User: A binder for this site on a GNAT family acetyltransferase from Lactobacillales has to cover exposed hydrocarbon while accommodating the charged and polar groups around it. Which side chains suit such a surface?

The target is: MIRNVKEIDGIAIQRLNKDQLGYDYPLNKTNKNLKRLLNDSRHHYMLVFEDDNTKKVNGYVHAELYEETYFDPMFNILALAVDATSQNKGIGKQLMLKVEKIAKNCGVSSIRLNSGESRLGAHEFYKKLGYVNNKSQKRFEKTLD

The starting minibinder is: MPIRIEREGDKKIIYVDINPDYTEEDWQAIYDEVKELFEEFLEENGIEDDEDSELFKVILRFIDEDGEVDLTFDSFGQFKVYAEEVIEQLS

Structure prediction before any mutation:
């Protein structure tokens, strides 16, 4: 079933981030970030897919309220991850459809996301859900002292 | 490191301090001890195998140089699922 993320989901989210997204971030720090994100429920919407029998969390989605001075509010998808053993069971689609429903209930009429250039399977997944790839962007980053 | 037990009304609350350096063996020992405390709770209350009882809680306190973060498990069953995943990842 799909449910809201709880603080106790940090271990599963850490696993999904490492295994599916390639981010091996420490559990303690993951838990601290998760707690802050859950306390900011106006800007962060987080859902898990929990197996009804095993109670194992095998997928999650994280959306944020995305605002600029020059367009209507959107949702931005920060993460979508599903365990490899649970792929091809429609879990990713169910998570995305639930986020779309939440967006509509919040009066948000569009959703945007970035997907890494090499993630060809993800690109096809989003296209099948009706997302349009109409822009490429360069990512710049600077580490601050 | 020590497990601490408190009561709040009808609830039995198990507090466990978690060191970031705990190994699989440390987590297995924690799981085994909490399980024994849960089995004692069942006997004390005349309950036959209810892992979902909300009268038994576990609070894990993660301590590092930046402070403490508590995770509250509202039943032994919730704690069990969490601990089993930690143990699996450390194995």

Expert: Both the structures and the effect of each mutation on binding are computed, not measured. The binder starts with strand 4 against target E7, I8 and K32, and helix 2 against target I11, R15 and K55. Each variant modifies the current lead, initially this design.

User: What does E85A+Q89E do? Both helix 2 residues touch target I11, and E85 forms a salt bridge with target R15.

Expert: The modelled interface deteriorates, and no reliable pose emerges. Alanine cannot keep the salt bridge, and the new glutamate apparently fails to compensate.

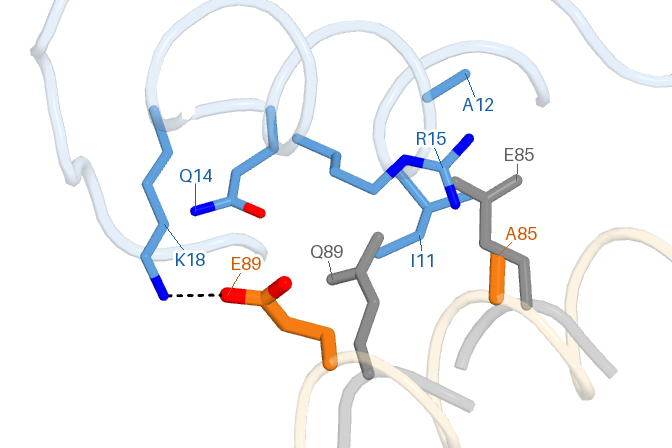
E85A+Q89E near target I11 and R15, with old side chains gray, new ones orange and target residues blue. These views use one predicted model apiece and draw its polar contacts as dashes; the description keeps to bonds found in a majority of the models.

User: And D66N+F73D+Y82T? Loop residue D66 grazes target K32, F73 on strand 4 covers target I8, and Y82 on helix 2 meets target I11.

Expert: This is predicted to be deleterious. Placement becomes uncertain, plausibly because small polar groups cover isoleucines less well than aromatic rings do.

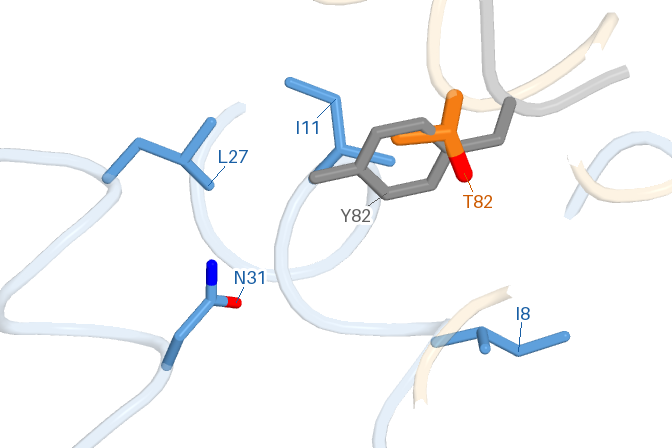
Y82T, overlaid on the earlier pose, near target I8 and I11.

User: What about V81E+Q89F, where the helix 2 residues touch target K55 and I11, respectively?

Expert: The pair is predicted to be neutral, so the current lead stays. E81 has no lasting contact, while F89 spreads across target I11, Q14, R15 and K18. Binder F62 gains target L27, and binder V69 gains target N31 and K35. Gains and losses may cancel.

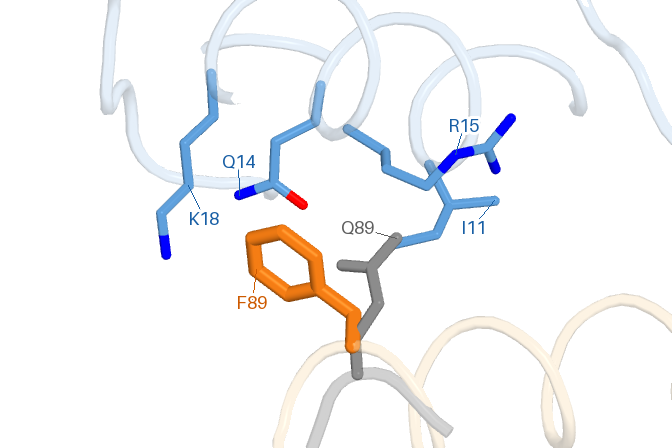
Q89F beside target I11, Q14, R15 and K18.

User: L71K+E85Q changes a strand 4 leucine resting on target E7 and the glutamate paired with target R15. What follows?

Expert: It is expected to reduce affinity. No dependable pose shows lysine pairing with target E7, and lost leucine packing or the neutralized salt bridge could be responsible.

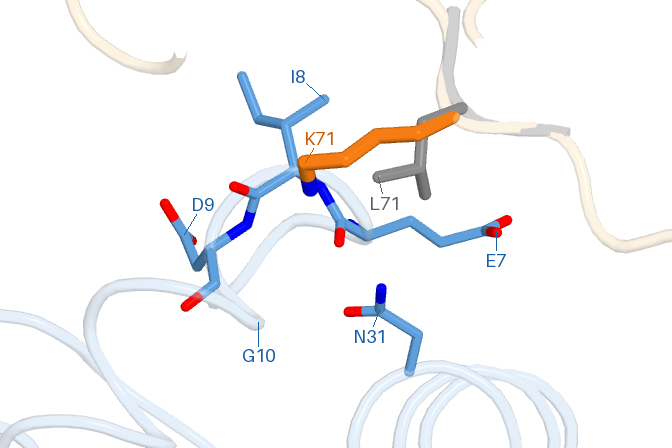
L71K, overlaid on the earlier pose, near target E7 and I8.

User: How about F62H+F73L+E85V? F62 on strand 3 brushes target N28, F73 covers target I8, and E85 meets target I11 and R15.

Expert: These mutations are predicted to destabilize the complex. Its geometry is unresolved, though losing the phenyl rings or the charge pair may contribute.

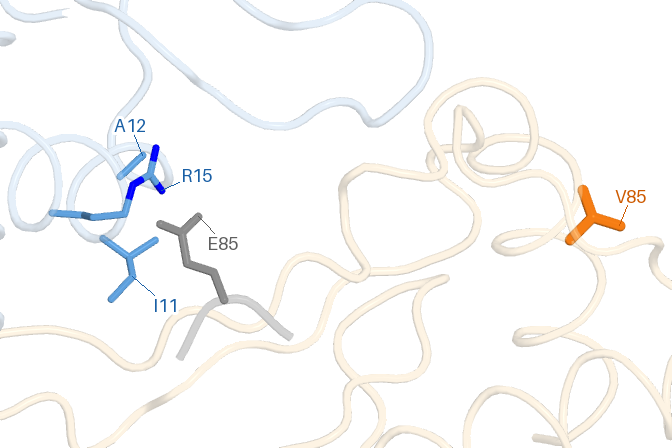
E85V, overlaid on the earlier pose, near target I11 and R15.

User: And F62I+Y82L, replacing the rings that skim target N28 and lie against target I11?

Expert: The variant is predicted to be damaging, with no convincing placement. Both replacements are hydrophobic, so shape or size may matter too.

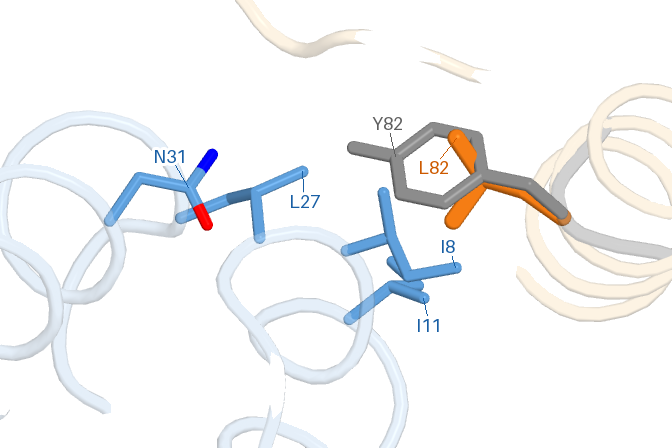
Y82L, overlaid on the earlier pose, near target I8 and I11.

User: What about V69L+Q78E? V69 on strand 4 touches target K32, and Q78 on helix 2 just reaches target K6 and I8.

Expert: The modelled interface improves, making this the current lead. L69 lies against target N31 and K35, while E78 forms a salt bridge with target K6 and rests on target I8. Longer reach and complementary charge probably help, but their contributions are not separated.

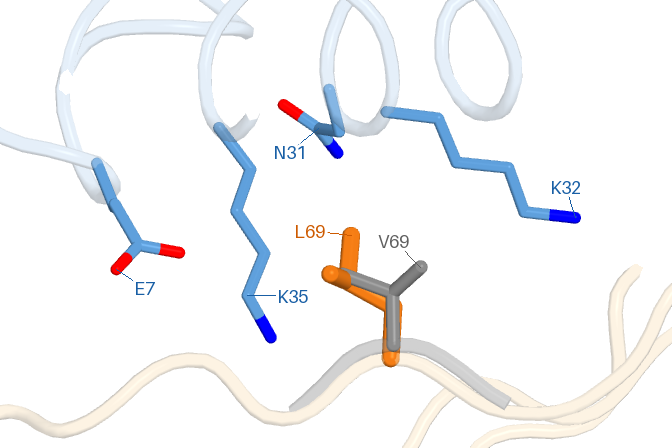
V69L among target N31, K32 and K35.

User: E51P+E78Q+V86I changes a loop residue with no regular contact, the partner of target K6, and a helix 2 valine on target I11. How does it fare?

Expert: It is predicted to be tolerated, but is not carried forward. Q78 loses the salt bridge yet retains target I8, I86 retains target I11, and P51 stays uninvolved. The bridge may be dispensable, unless another mutation offsets its loss.

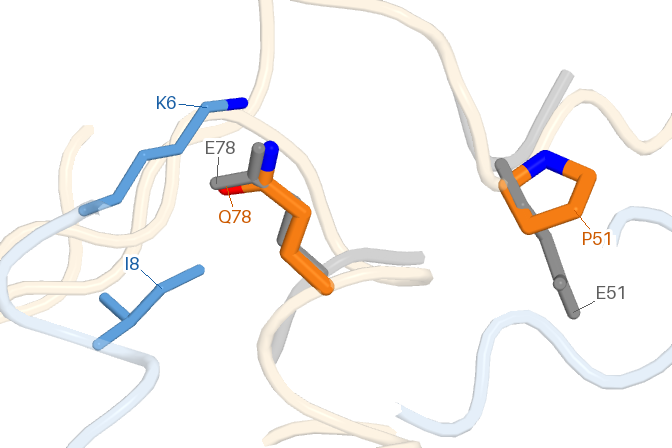
E78Q+E51P, with target K6 and I8.

User: And D70S+F73P on strand 4, where D70 grazes target E7 and F73 covers target I8?

Expert: This is expected to reduce affinity. S70 skims target E7 and K35, P73 still meets target I8, and binder D74 gains a salt bridge with target K6. The contacts alone do not explain the decline, but proline is smaller and may distort the strand.

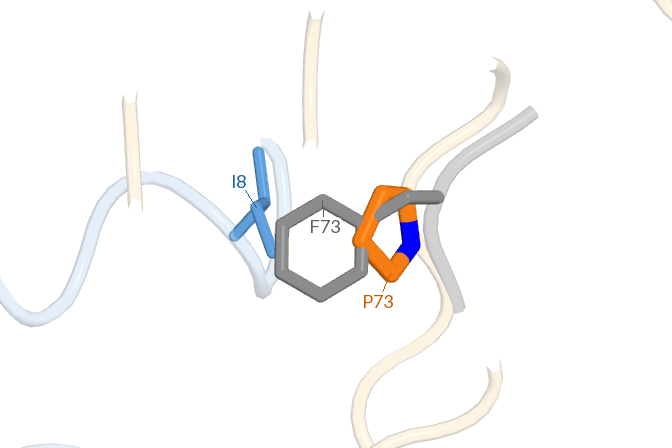
F73P beside target I8.

User: What does E78W+Y82W do? E78 engages target K6 and I8, and Y82 touches target I11.

Expert: The modelled interface deteriorates sharply, leaving no trustworthy pose. Two bulky indoles may crowd this face of the helix.

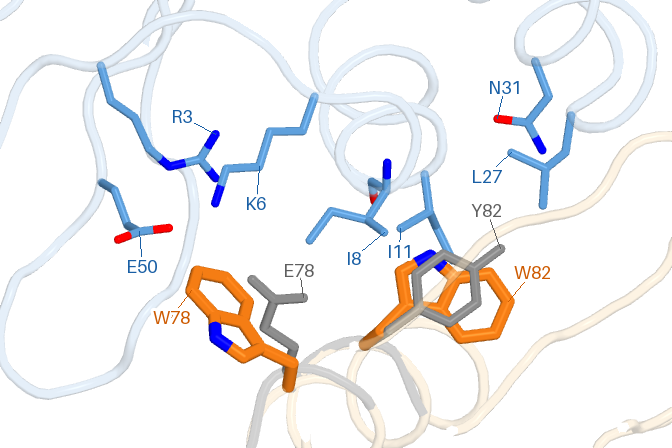
E78W+Y82W near target K6, I8, I11 and L27.

User: How about L69K+Y82F+Q89M? L69 meets target N31 and K35, and the others meet target I11.

Expert: It is predicted to be strongly deleterious, and the docking is uncertain. Lysine may be repelled by target K32 and K35, although the other mutations, including loss of the tyrosine hydroxyl, could contribute.

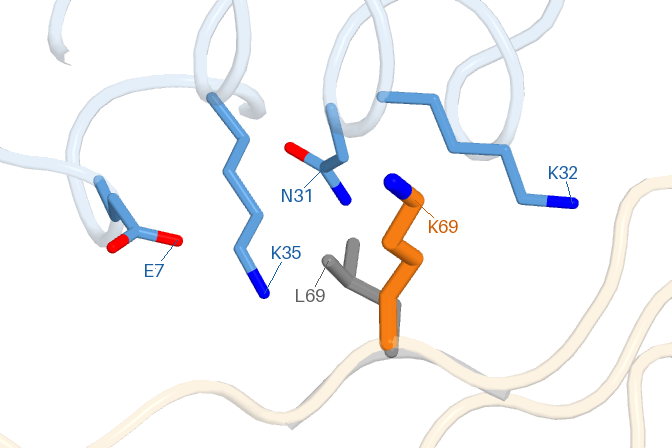
L69K, overlaid on the earlier pose, near target K32 and K35.

User: L69Q+L71H+F73K changes the strand 4 residues lying against target N31 and K35, E7, and I8, respectively. What happens?

Expert: The combination is predicted to destabilize the complex greatly. No clear arrangement emerges, probably because a hydrophobic strand face turns polar.

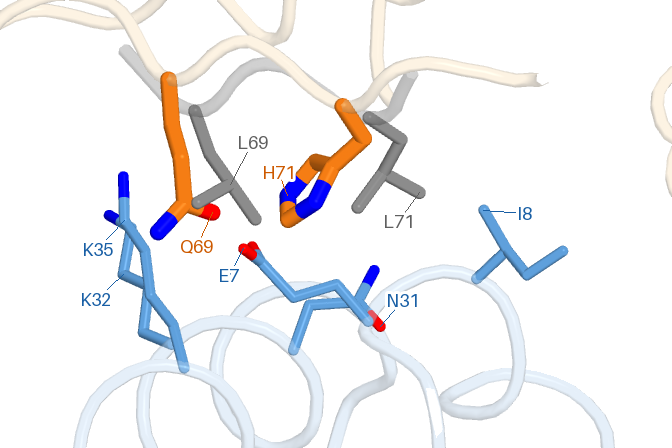
L69Q+L71H, overlaid on the earlier pose, near target E7, N31 and K35.

User: And L71A+E78L, with L71 on target E7 and E78 on target K6 and I8?

Expert: A large reduction in affinity is expected, with no settled pose. Since losing the salt bridge is tolerated in the E78Q variant, suspicion falls on truncating L71 or placing leucine beside target K6.

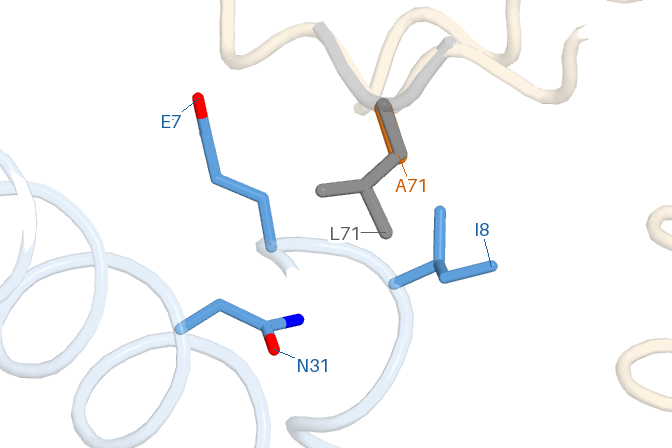
L71A, overlaid on the earlier pose, near target E7 and I8.

User: What about D66W+F73L? D66 lightly contacts target K32, and F73 covers target I8.

Expert: This is predicted to be severely damaging, and the binder cannot be reliably placed. Both variants containing F73L decline, suggesting that the ring matters, though neither isolates it.

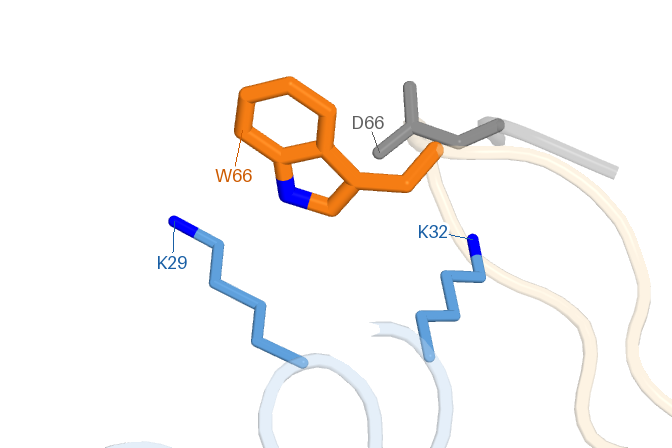
D66W near target K29 and K32.

User: And L69Q+E85A+V86A? L69 touches target N31 and K35, E85 engages target I11, A12 and R15, and V86 meets target I11.

Expert: The modelled interface deteriorates. Q69 rests against target N31 and K32 and hydrogen-bonds to their backbone, while binder Q89 gains target R15. However, A85 keeps only target I11, which A86 scarcely reaches. The lost packing and salt bridge probably outweigh the gains.

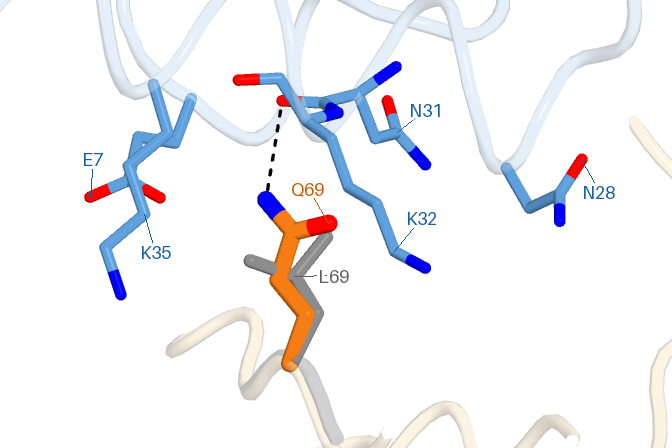
L69Q among target N31, K32 and K35.

User: What does V86M+Q89M+S91Q do? V86 and Q89 touch target I11, while terminal S91 has no persistent contact.

Expert: It is expected to enhance affinity greatly and becomes the current lead. Both methionines lie against target I11, M86 also reaches target L27, and Q91 remains unengaged. Long, flexible nonpolar chains plausibly fit this patch more fully, though no mutation earns the credit alone.

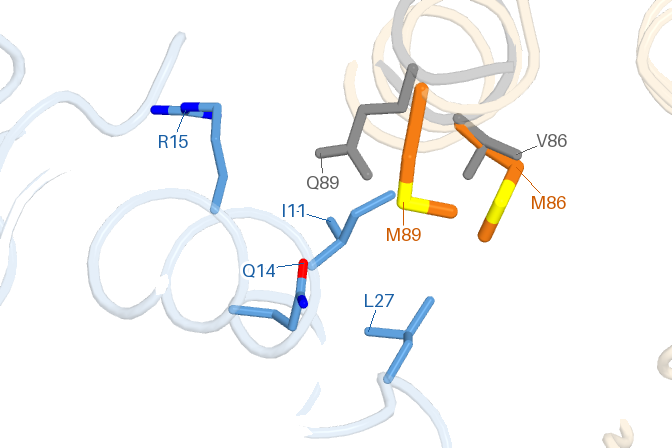
V86M+Q89M near target I11, R15 and L27.

User: How about I5V+E33D+L55E, in strand 1, helix 1 and a loop, all without stable target contacts?

Expert: The set is predicted to be neutral and is not kept. The replacements also stay off the interface, which likely explains it.

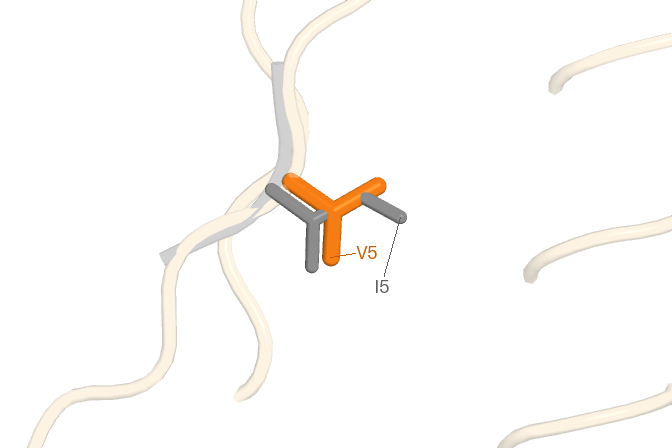
I5V, with no target residue close enough to draw.

User: And Q28E+E51L+R61H, in helix 1, a loop and strand 3, likewise without lasting contacts?

Expert: These are predicted to be tolerated, leaving the current lead unchanged. None engages the target, and binder Y82 loses its contact with target I8 at no evident cost.

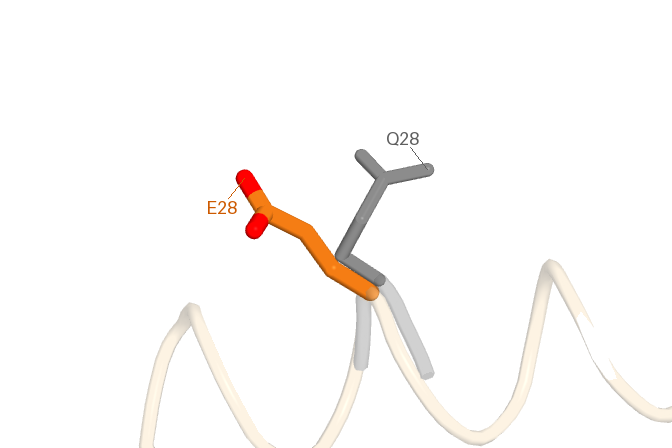
Q28E, with no target residue near enough to show.

User: What about L69V+V81F+M89L? L69 meets target N31 and K35, V81 meets target K55, and M89 meets target I11.

Expert: The variant is predicted to be highly deleterious and lacks a credible pose. Valine may give up leucine's reach, phenylalanine may crowd the target loop around K55, and branched leucine may fit less well than methionine.

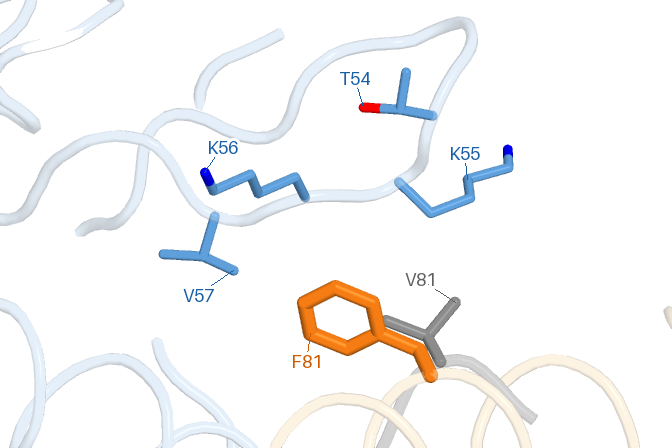
V81F beside target T54, K55 and K56.

User: Which design is best overall?

Expert: The predictions favor V69L+Q78E+V86M+Q89M+S91Q, whose modelled interface improves greatly on the start: MPIRIEREGDKKIIYVDINPDYTEEDWQAIYDEVKELFEEFLEENGIEDDEDSELFKVILRFIDEDGELDLTFDSFGEFKVYAEEMIEMLQ

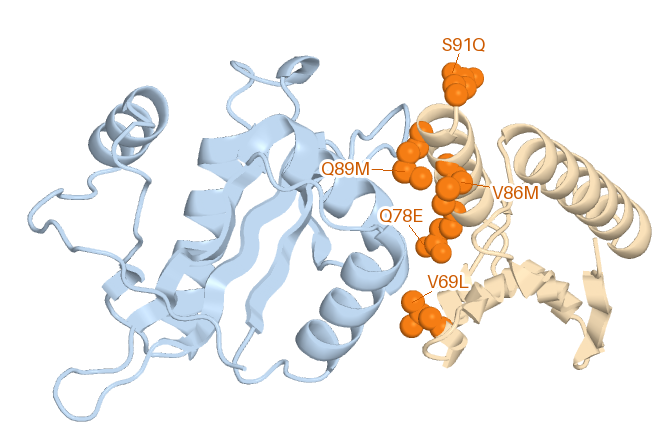
The whole final complex, with the target pale blue, the binder pale orange and side chains that differ from the start as orange spheres.

User: What does this target want from a binder?

Expert: The predictions favor broad nonpolar coverage of target I8, I11 and L27, using aromatic rings at binder positions 73 and 82 and flexible methionines at 86 and 89. Leucine suits binder position 69, against target N31 and K35, and position 71, against target E7. Compact binder V81 meets target K55.

Around this patch, they favor acidic side chains facing positive charges. Binder E85 pairs with target R15, and binder D64 pairs with target K32 while hydrogen-bonding to target N28. Binder E78 pairs with target K6, although glutamine appears acceptable there.

Because the mutations come in groups, these preferences are inferences. The predictions argue against polar replacements or proline on the hydrophobic face of strand 4, against shortening L71 or removing the charge of E85, and against bulky rings at binder positions 78 and 81 or tryptophan at 82.